User: The target is Mycobacterium tuberculosis protein MT3158: MVRETRVRVARVYEDIDPDDGQRVLVDRIWPHGIRKDDQRVGIWCKDVAPSKELREWYHHQPERFDEFASRYQEELHDSAALAELRKLTGRSVVTPVTATRHVARSHAAVLAQLLNGR
The starting antibody Fv is: VH: EVQLVESGGGLVKPGGSLRLSCAASGFTFSDYFMHWVRQTPEKRLEWVATISDSGTVSYFPDSVKGRFTISRDNAKNSLYLQMNSLRAEDTAVYYCARIPDYYGLPYIFAIDVWGQGTTVTVSS VL: DIVMTQTPLSLSVTPGQPASISCKSSQRLENSDGLTFLNWYLQKPGQSPQLLIYYLSFRYSGVPDRFSGSGSGTDFTLKISRVEAEDVGVYYCMQSFTDSSTFGGGTKVEIK

The predicted pose of the binder on its target:
């Protein structure tokens, strides 16, 4: 059968899944109500987050997700932050974590697809 | 129609306990972060507690931390505040308050809907 | 905690005239994206508070355009271009920049 995915996606305001492995907050802005030492956030990799301009253009409008994903992937070209995330996937399951309720149509979901080799 | 209706206020002696309830209707309750906010007899507004939409994250100011607990039951569209070790300075009108959800992004943390309030009086 | 100081404590206004309410914070309320976490509420007599302005200058849905918010740094202003009878009440500013949201002490607006 098909091999299990090594990269998952999660929301910071939901319960931690024991299968998450290394959790990485991929938002630029720290989520309200989450302490800096909270275990819901393993590593904060804010530099992988989409630009302010791209986030404001997208505004989580679902009809724009495909273009958002394309433009976000262009922003990540030669990204040192993305390269560091790829290194982590060689050692464990990596779970990008985000504050948005719309996880499936978020930058975290785009990252998870990229980290799984596309 | 969006509504928040508080209940459970009353007169209680110092050191006592009360449990406030808030019934939500007219919106998808489970999508929203919620606050409790109180208004003192001097008309000052004070934030008391916050709970995330799923209920997994909650936080409090130092003035009530360790004495108050916030909870929610999303299946019943209900928000609760358990108040223990009550003090005279906890006397206030307690409001259930909704934090707006704007496009699923990190929340504005303003309050767009307030309940009518329930009065708590802590007195000997 | 961030201290929010409102002035004046009360304000009497002739109907149709402008009103201006000041709110000062003990620290800046602007994040790295340029959003200012300053909100304004009105509590009319006998009612619960209602949201007027969020993010410094954004009017909440249904709020008349005679209400406007502005400011920078630690100094913020709510303006009412033409006060009407239904604008009577207590106005509160609130910061939501930190998890420990705090309110100003309120400004009572009355009609002369």
């Amino acid at each position: 059968m098909v091999r299990e995915t090594r990269v998952r996606v999660a929301r910071v305001y939901e319960d931690i899944d024991p299968d998450d492995g290394q959790r990485v907050l991929v938002d630029r802005i720290w989520p309200h109500g989450i302490r800096k030492d909270d275990q819901r956030v393993g590593i904060w990799c804010k530099d992988v987050a989409p630009s302010k301009e791209l986030r404001e253009w997208y505004h989580h409008q679902p009809e724009r997700f495909d273009e958002f994903a394309s433009r976000y992937q262009e922003e990540l070209h030669d990204s040192a932050a993305l390269a560091e995330l790829r290194k982590l996937t060689g050692r464990s399951v990596v779970t990008p974590v985000t504050a948005t309720r719309h996880v499936a149509r978020s930058h975290a979901a785009v990252l998870a697809q990229l980290l799984n080799g596309r | 129609e969006v509504q928040l209706v508080e209940s459970g206020g009353g007169l209680v002696k110092p050191g006592g306990s009360l449990r406030l309830s808030c019934a939500a209707s007219g919106f998808t309750f489970s999508d929203y972060f919620m606050h409790w906010v109180r208004q003192t007899p001097e008309k000052r507004l004070e934030w008391v507690a916050t709970i995330s939409d799923s209920g997994t994250v909650s936080y409090f100011p130092d003035s009530v931390k360790g004495r108050f607990t916030i909870s929610r039951d999303n299946a019943k569209n209900s928000l609760y505040l358990q108040m223990n070790s009550l003090r005279a300075e906890d006397t206030a009108v307690y409001y259930c308050a909704r934090i707006p959800d704007y496009y699923g992004l990190p929340y504005i943390f303003a309050i767009d809907v307030w309940g009518q309030g329930t009065t708590v009086t802590v007195s000997s | 905690d961030i201290v929010m100081t409102q002035t004046p404590l009360s304000l009497s206004v002739t109907p149709g005239q402008p009103a201006s309410i000041s709110c000062k914070s003990s620290q800046r309320l602007e994040n790295s994206d340029g959003l200012t976490f300053l909100n304004w509420y009105l509590q009319k007599p006998g009612q619960s508070p209602q949201l007027l302005i969020y993010y410094l200058s954004f009017r909440y849905s249904g709020v008349p355009d005679r209400f406007s918010g502005s400011g920078s740094g630690t100094d913020f202003t709510l303006k009412i271009s033409r006060v009407e009878a239904e604008d009577v009440g207590v106005y509160y500013c609130m910061q939501s920049f930190t998890d420990s949201s705090t309110f100003g002490g309120g400004t009572k607006v009355e009609i002369k």
Where do they meet?

Expert: The heavy chain covers target loops around Tyr13, His32 and Arg101, while the light chain reaches His32 and the helical Lys52 and Arg55. Binder residues carry H: or L:, target residues have no prefix, and numbering is sequential along each chain. All structures and binding effects here are computed rather than measured. Each step modifies the parent, the best design so far.

User: Is H:T56R/H:V57I a tighter or looser binder than the parent?

Expert: Neither; predicted affinity is similar, so the parent stays. H:Arg56 trades threonine's hydrogen bonds with Tyr13 and Arg40 for salt bridges to Glu14 and Asp15. H:Ile57 keeps valine's contacts with Tyr13 and Arg40 but loses Gly33 and Ile34. Gains and losses may cancel.

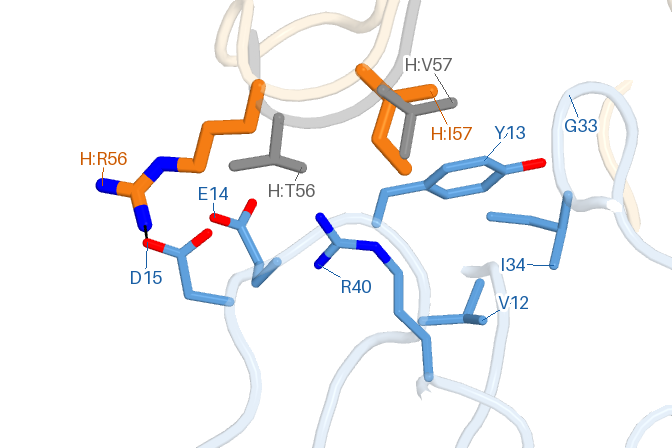
H:T56R/H:V57I, with old side chains gray, new ones orange and target residues, including Tyr13, Asp15 and Arg40, blue. In every panel, a dashed line is a polar contact in that particular model; a bond that most other predictions lack is treated as absent in the text.

User: Evaluate H:Y103Q/H:G104Y.

Expert: It probably underperforms the parent and is dropped. H:Tyr103 normally rests against His59, while the H:Gly104 backbone hydrogen-bonds to Thr100 and Arg101. Replacing glycine with a ring may crowd that approach, but the variant has no reliable pose to check.

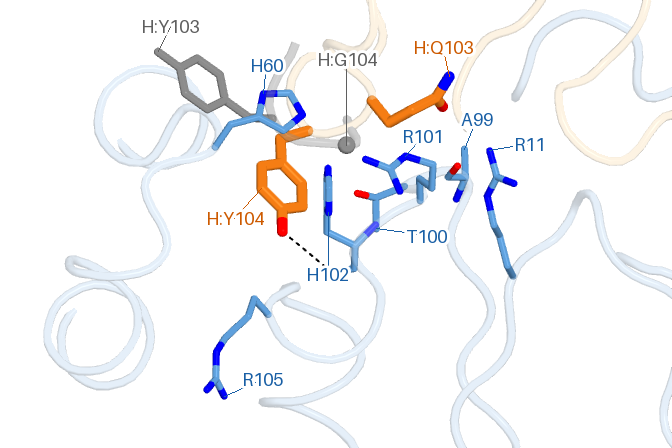
H:Y103Q/H:G104Y near Thr100 and Arg101, with the parent overlaid on the new pose.

User: Is H:T56S/H:V57I predicted to bind more strongly?

Expert: No, it appears to bind far more weakly, so the parent stays. The original pair holds Tyr13, Gly33, Ile34 and Arg40. The variant's placement is uncertain, and contacts don't explain why such conservative replacements cost so much.

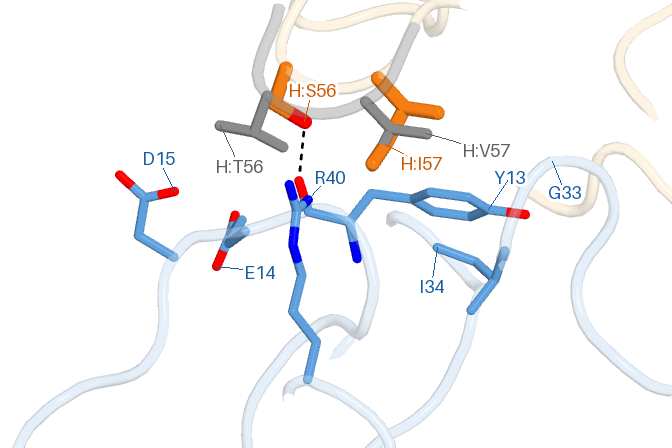
H:T56S/H:V57I with Tyr13, Ile34 and Arg40.

User: Is H:T56E/L:D99Y a stronger binder?

Expert: No, it is predicted to be much weaker and is dropped. In the parent, H:Thr56 and L:Asp99 hydrogen-bond to the backbones of Tyr13 and Gly33, respectively. Glutamate might be repelled by Glu14 and Asp15, but the pose is unreliable and either replacement could be responsible.

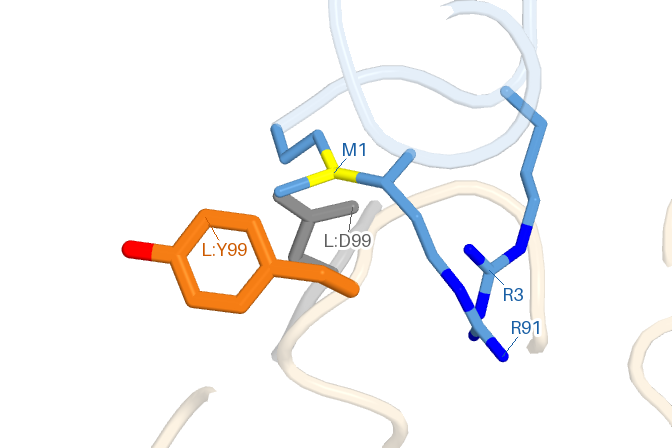
L:D99Y near Met1, Arg3 and Arg91, with the parent overlaid on the new pose.

User: Tell me plainly whether L:S96D helps or harms.

Expert: It helps predicted binding greatly and becomes the parent. Serine only grazes His32, whereas L:Asp96 hydrogen-bonds to it through its own backbone. Elsewhere, Arg101 exchanges salt bridges with H:Asp31 and H:Asp101 for contacts with H:Phe33 and the H:Ile99 backbone, and H:Ser52 meets Tyr13. Aspartate may therefore act indirectly, adjusting how the loops sit.

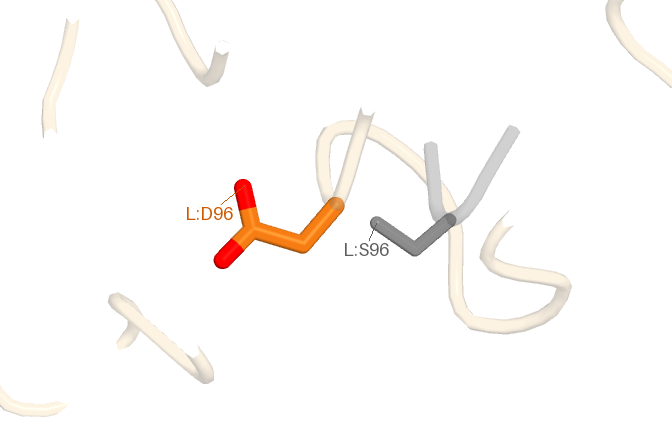
L:S96D, with no target residue close enough to draw.

User: Is H:T56E/H:P106N tighter or looser than this parent?

Expert: Far looser by prediction, and it is set aside. The parent's H:Thr56 bonds to the Tyr13 backbone, and H:Pro106 lies against Ala99 and Thr100. No dependable pose emerges, so repulsion at the glutamate and lost proline packing remain possibilities.

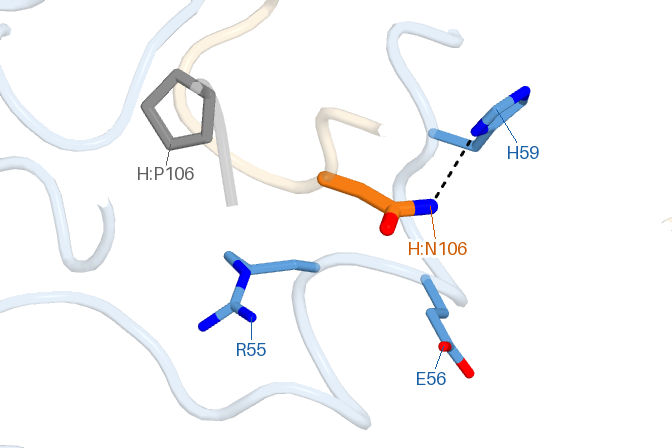
H:P106N near Arg55, Glu56 and His59, with the parent overlaid on the new pose.

User: How does H:T56S/H:V57I affect the current parent?

Expert: It probably matches the parent, which stays. Serine's hydroxyl preserves the bond to the Tyr13 backbone, while isoleucine keeps valine's contacts and adds Arg40. This pair fares badly without L:S96D, suggesting that L:Asp96 makes the interface more tolerant.

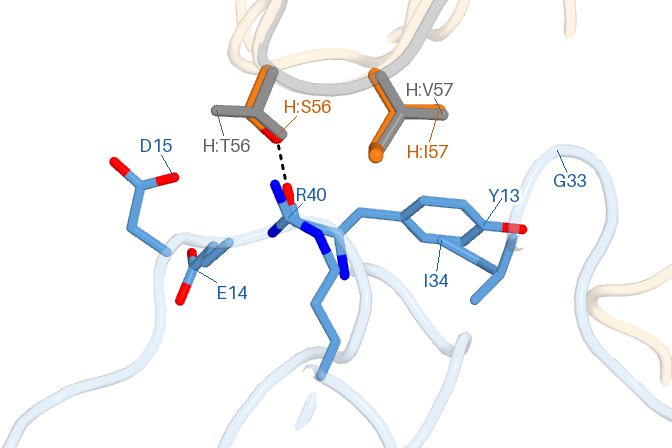
H:T56S/H:V57I with Tyr13, Gly33, Ile34 and Arg40.

User: Is H:Y103A/H:P106G predicted to bind more strongly?

Expert: No, it appears far weaker and is dropped. In this parent, H:Tyr103 nestles among Tyr58, His60, Pro62 and His102, hydrogen-bonding to the last, while H:Pro106 touches Ala99 and Thr100. Alanine probably cannot fill the ring's space, though the pose is uncertain and glycine's share is unknown.

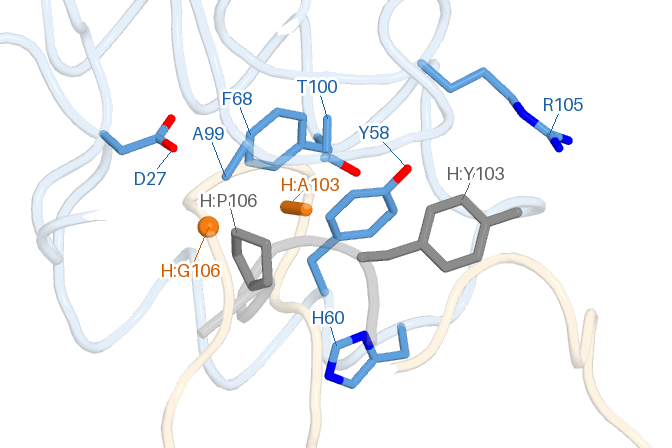
H:Y103A/H:P106G with Tyr58, His60, Ala99 and Thr100.

User: Is H:S52V/H:V57I a stronger binder?

Expert: No, it is expected to bind about as well, so the parent stays. H:Val52 touches Tyr13 as serine does, and H:Ile57 exchanges Gly33 for Arg40. Extra hydrophobic bulk seems to offer little here.

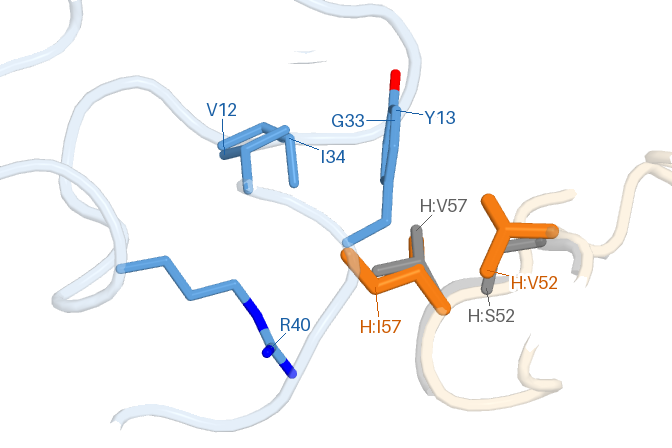
H:S52V/H:V57I with Tyr13, Gly33 and Arg40.

User: Does H:F33H/H:V57I help or harm?

Expert: It harms predicted binding severely and is dropped. The parent's H:Phe33 contacts Tyr13 and Arg101, while H:Val57 covers Tyr13, Gly33 and Ile34. The variant cannot be placed confidently. Since this parent tolerates H:Ile57 in other pairs, the smaller, more polar histidine is the likelier cause.

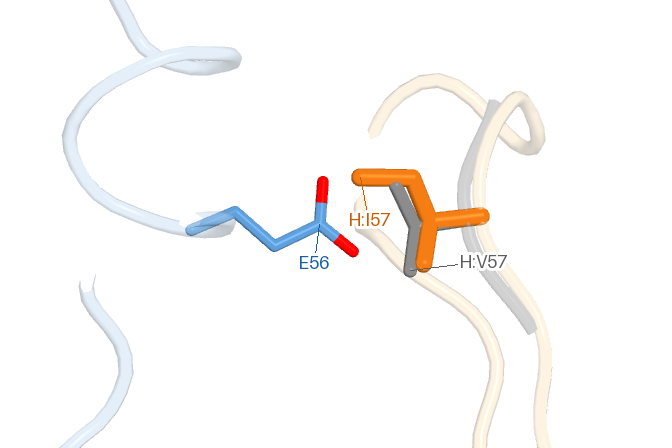
H:V57I near Glu56, with the parent overlaid on the new pose.

User: Is H:Y59N/H:P106L tighter or looser?

Expert: Much looser as modelled, so the parent stays. H:Tyr59 covers His32 and Gly33, whereas asparagine scarcely reaches Gly33. H:Leu106 meets Glu56 instead of proline's partners, Ala99 and Thr100. The pose shifts and H:Phe33 loses Arg101, suggesting a wider disturbance of the fit.

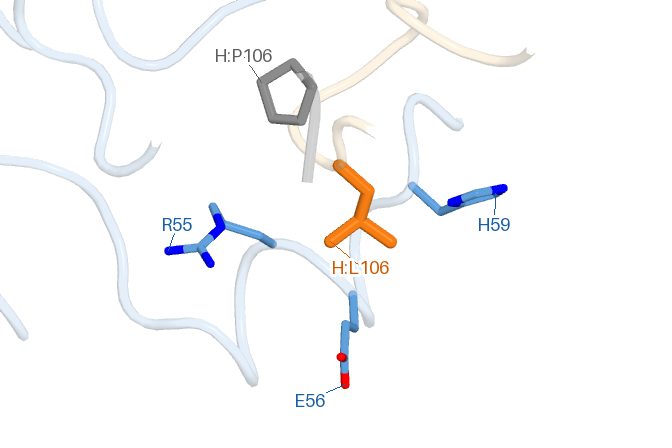
H:P106L near Arg55, Glu56 and His59, with the parent overlaid on the new pose.

User: Evaluate H:D53W/L:Y54H.

Expert: It probably falls far short of the parent and is dropped. Tryptophan cannot reproduce the salt bridge from H:Asp53 to Arg11, and histidine may be too short to preserve the hydrogen bond and packing between framework residue L:Tyr54 and His59. No trustworthy pose confirms either explanation.

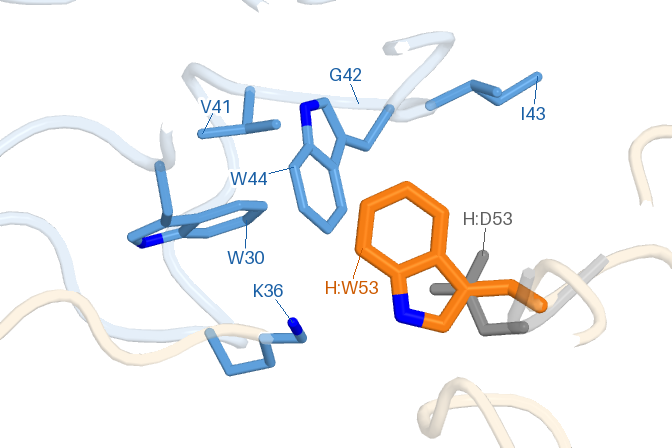
H:D53W near Trp30, Lys36 and Trp44, with the parent overlaid on the new pose.

User: Is H:D31E/L:L35D predicted to bind more strongly?

Expert: Yes, it appears stronger and becomes the parent. H:Asp31 only brushes Arg101 and His102, while the longer glutamate hydrogen-bonds to His102. L:Asp35 keeps leucine's contacts with Ile29 and Lys52 and adds a salt bridge to Arg55, despite sitting near the like-charged Glu56. Either replacement could supply the gain.

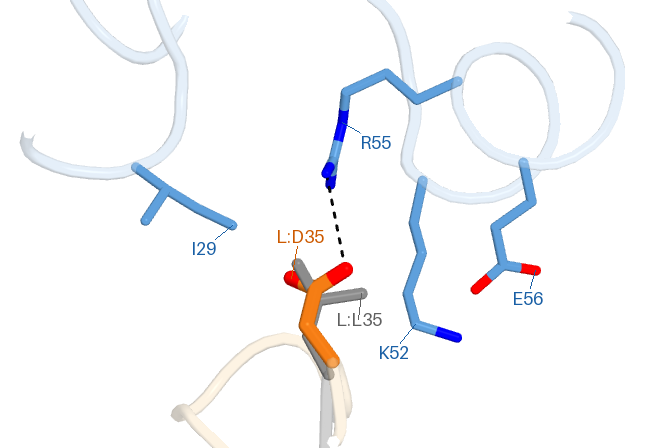
L:L35D with Ile29, Lys52, Arg55 and Glu56.

User: Is H:T56R/H:P100A a stronger binder?

Expert: Yes, slightly stronger by prediction, and it becomes the parent. H:Arg56 gives up threonine's bond to Tyr13 for packing and a salt bridge with Asp15. H:Ala100 retains proline's backbone bond to Arg101, and H:Asp101 regains its salt bridge there. Arginine brings no net gain in the first step, so it cannot take sole credit.

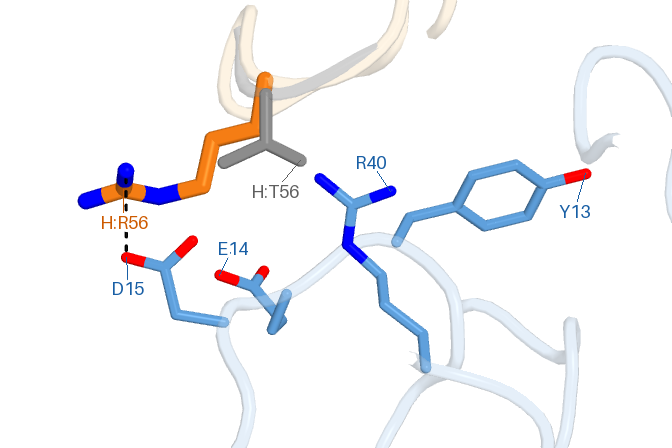
H:T56R with Tyr13, Glu14, Asp15 and Arg40.

User: Does H:P106G/L:F58Y help or harm?

Expert: Neither, really, in the predictions, so the parent stays. Glycine loses proline's contacts with Ala99 and Thr100, while L:Tyr58 keeps phenylalanine's packing against Glu56 and His59 and adds a hydrogen bond to Glu56. These may offset each other, though glycine's tolerance here points toward H:Y103A as the costlier half of its earlier pairing.

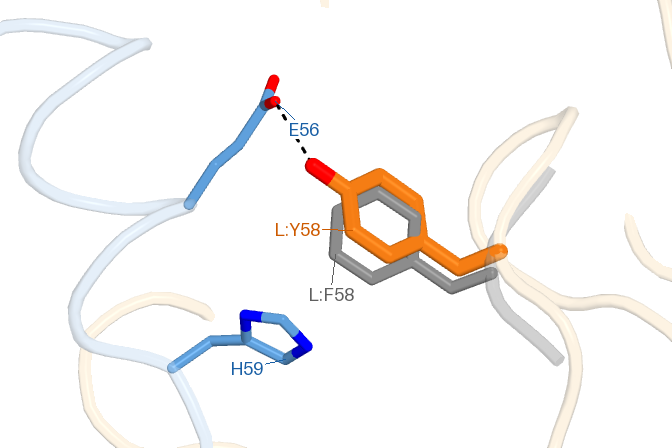
L:F58Y with Glu56 and His59.

User: Is H:I99V tighter or looser?

Expert: Neither; computed affinity is about that of the parent, which stays. Isoleucine only skims Arg101 and valine makes no lasting target contact, so the missing methyl group seems to matter little.

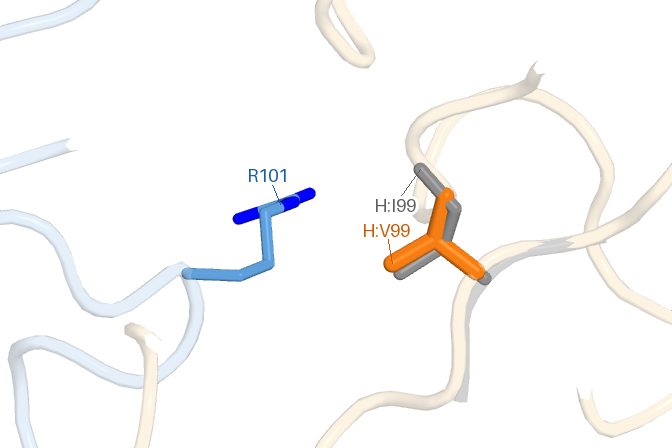
H:I99V with Arg101.

User: Evaluate L:D99Y on its own.

Expert: It probably underperforms the parent and is dropped. Tyrosine still leans on His32 but loses aspartate's hydrogen bonds to His32 and the Gly33 backbone. The salt bridge between L:Asp33 and Arg55 also goes. Ring packing apparently cannot replace the compact carboxylate's bonds.

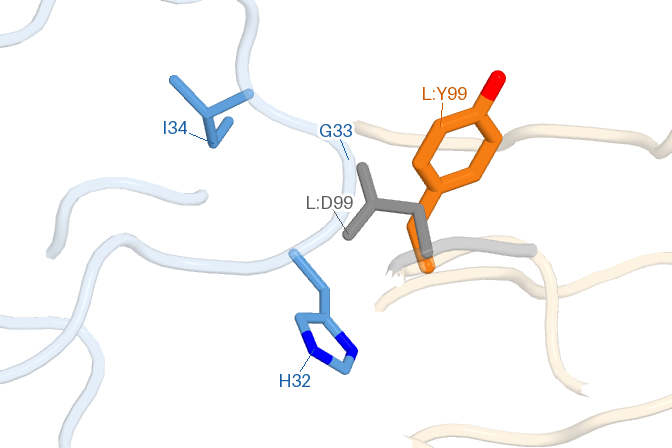
L:D99Y with His32, Gly33 and Ile34.

User: Which design ranks highest overall?

Expert: The one carrying H:D31E/H:T56R/H:P100A/L:L35D/L:S96D, which has a confidently modelled interface and is predicted to bind far better than the start.
Its sequence is: VH: EVQLVESGGGLVKPGGSLRLSCAASGFTFSEYFMHWVRQTPEKRLEWVATISDSGRVSYFPDSVKGRFTISRDNAKNSLYLQMNSLRAEDTAVYYCARIADYYGLPYIFAIDVWGQGTTVTVSS VL: DIVMTQTPLSLSVTPGQPASISCKSSQRLENSDGDTFLNWYLQKPGQSPQLLIYYLSFRYSGVPDRFSGSGSGTDFTLKISRVEAEDVGVYYCMQDFTDSSTFGGGTKVEIK

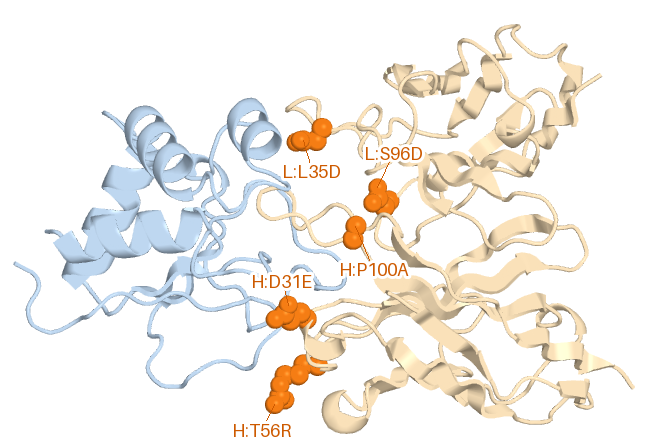
The whole final complex, with the target pale blue, the binder pale orange and side chains that differ from the start as orange spheres.

User: What does this target want from a binder?

Expert: The predictions most clearly favor L:Asp96 and L:Asp99 near His32, each supported by a single replacement. They also favor complementary charges: H:Asp53 at Arg11, H:Asp101 at Arg101, L:Asp33 and L:Asp35 at Arg55, and, tentatively, H:Arg56 at Asp15. Aromatic rings supply much of the packing, with H:Phe33 against Tyr13 and Arg101, H:Tyr59 against His32, H:Tyr103 against Tyr58 and Pro62, and L:Tyr54 against His59. Support for these charges and rings comes only from contacts and paired replacements.

The predictions disfavor variants that shrink those rings, put bulky aromatics in place of H:Asp53 or L:Asp99, or bring H:Glu56 toward the target's acidic Glu14 and Asp15. Modest changes at H:Ser52, H:Val57 and H:Ile99 appear tolerated once L:Asp96 is present, but offer no predicted gain.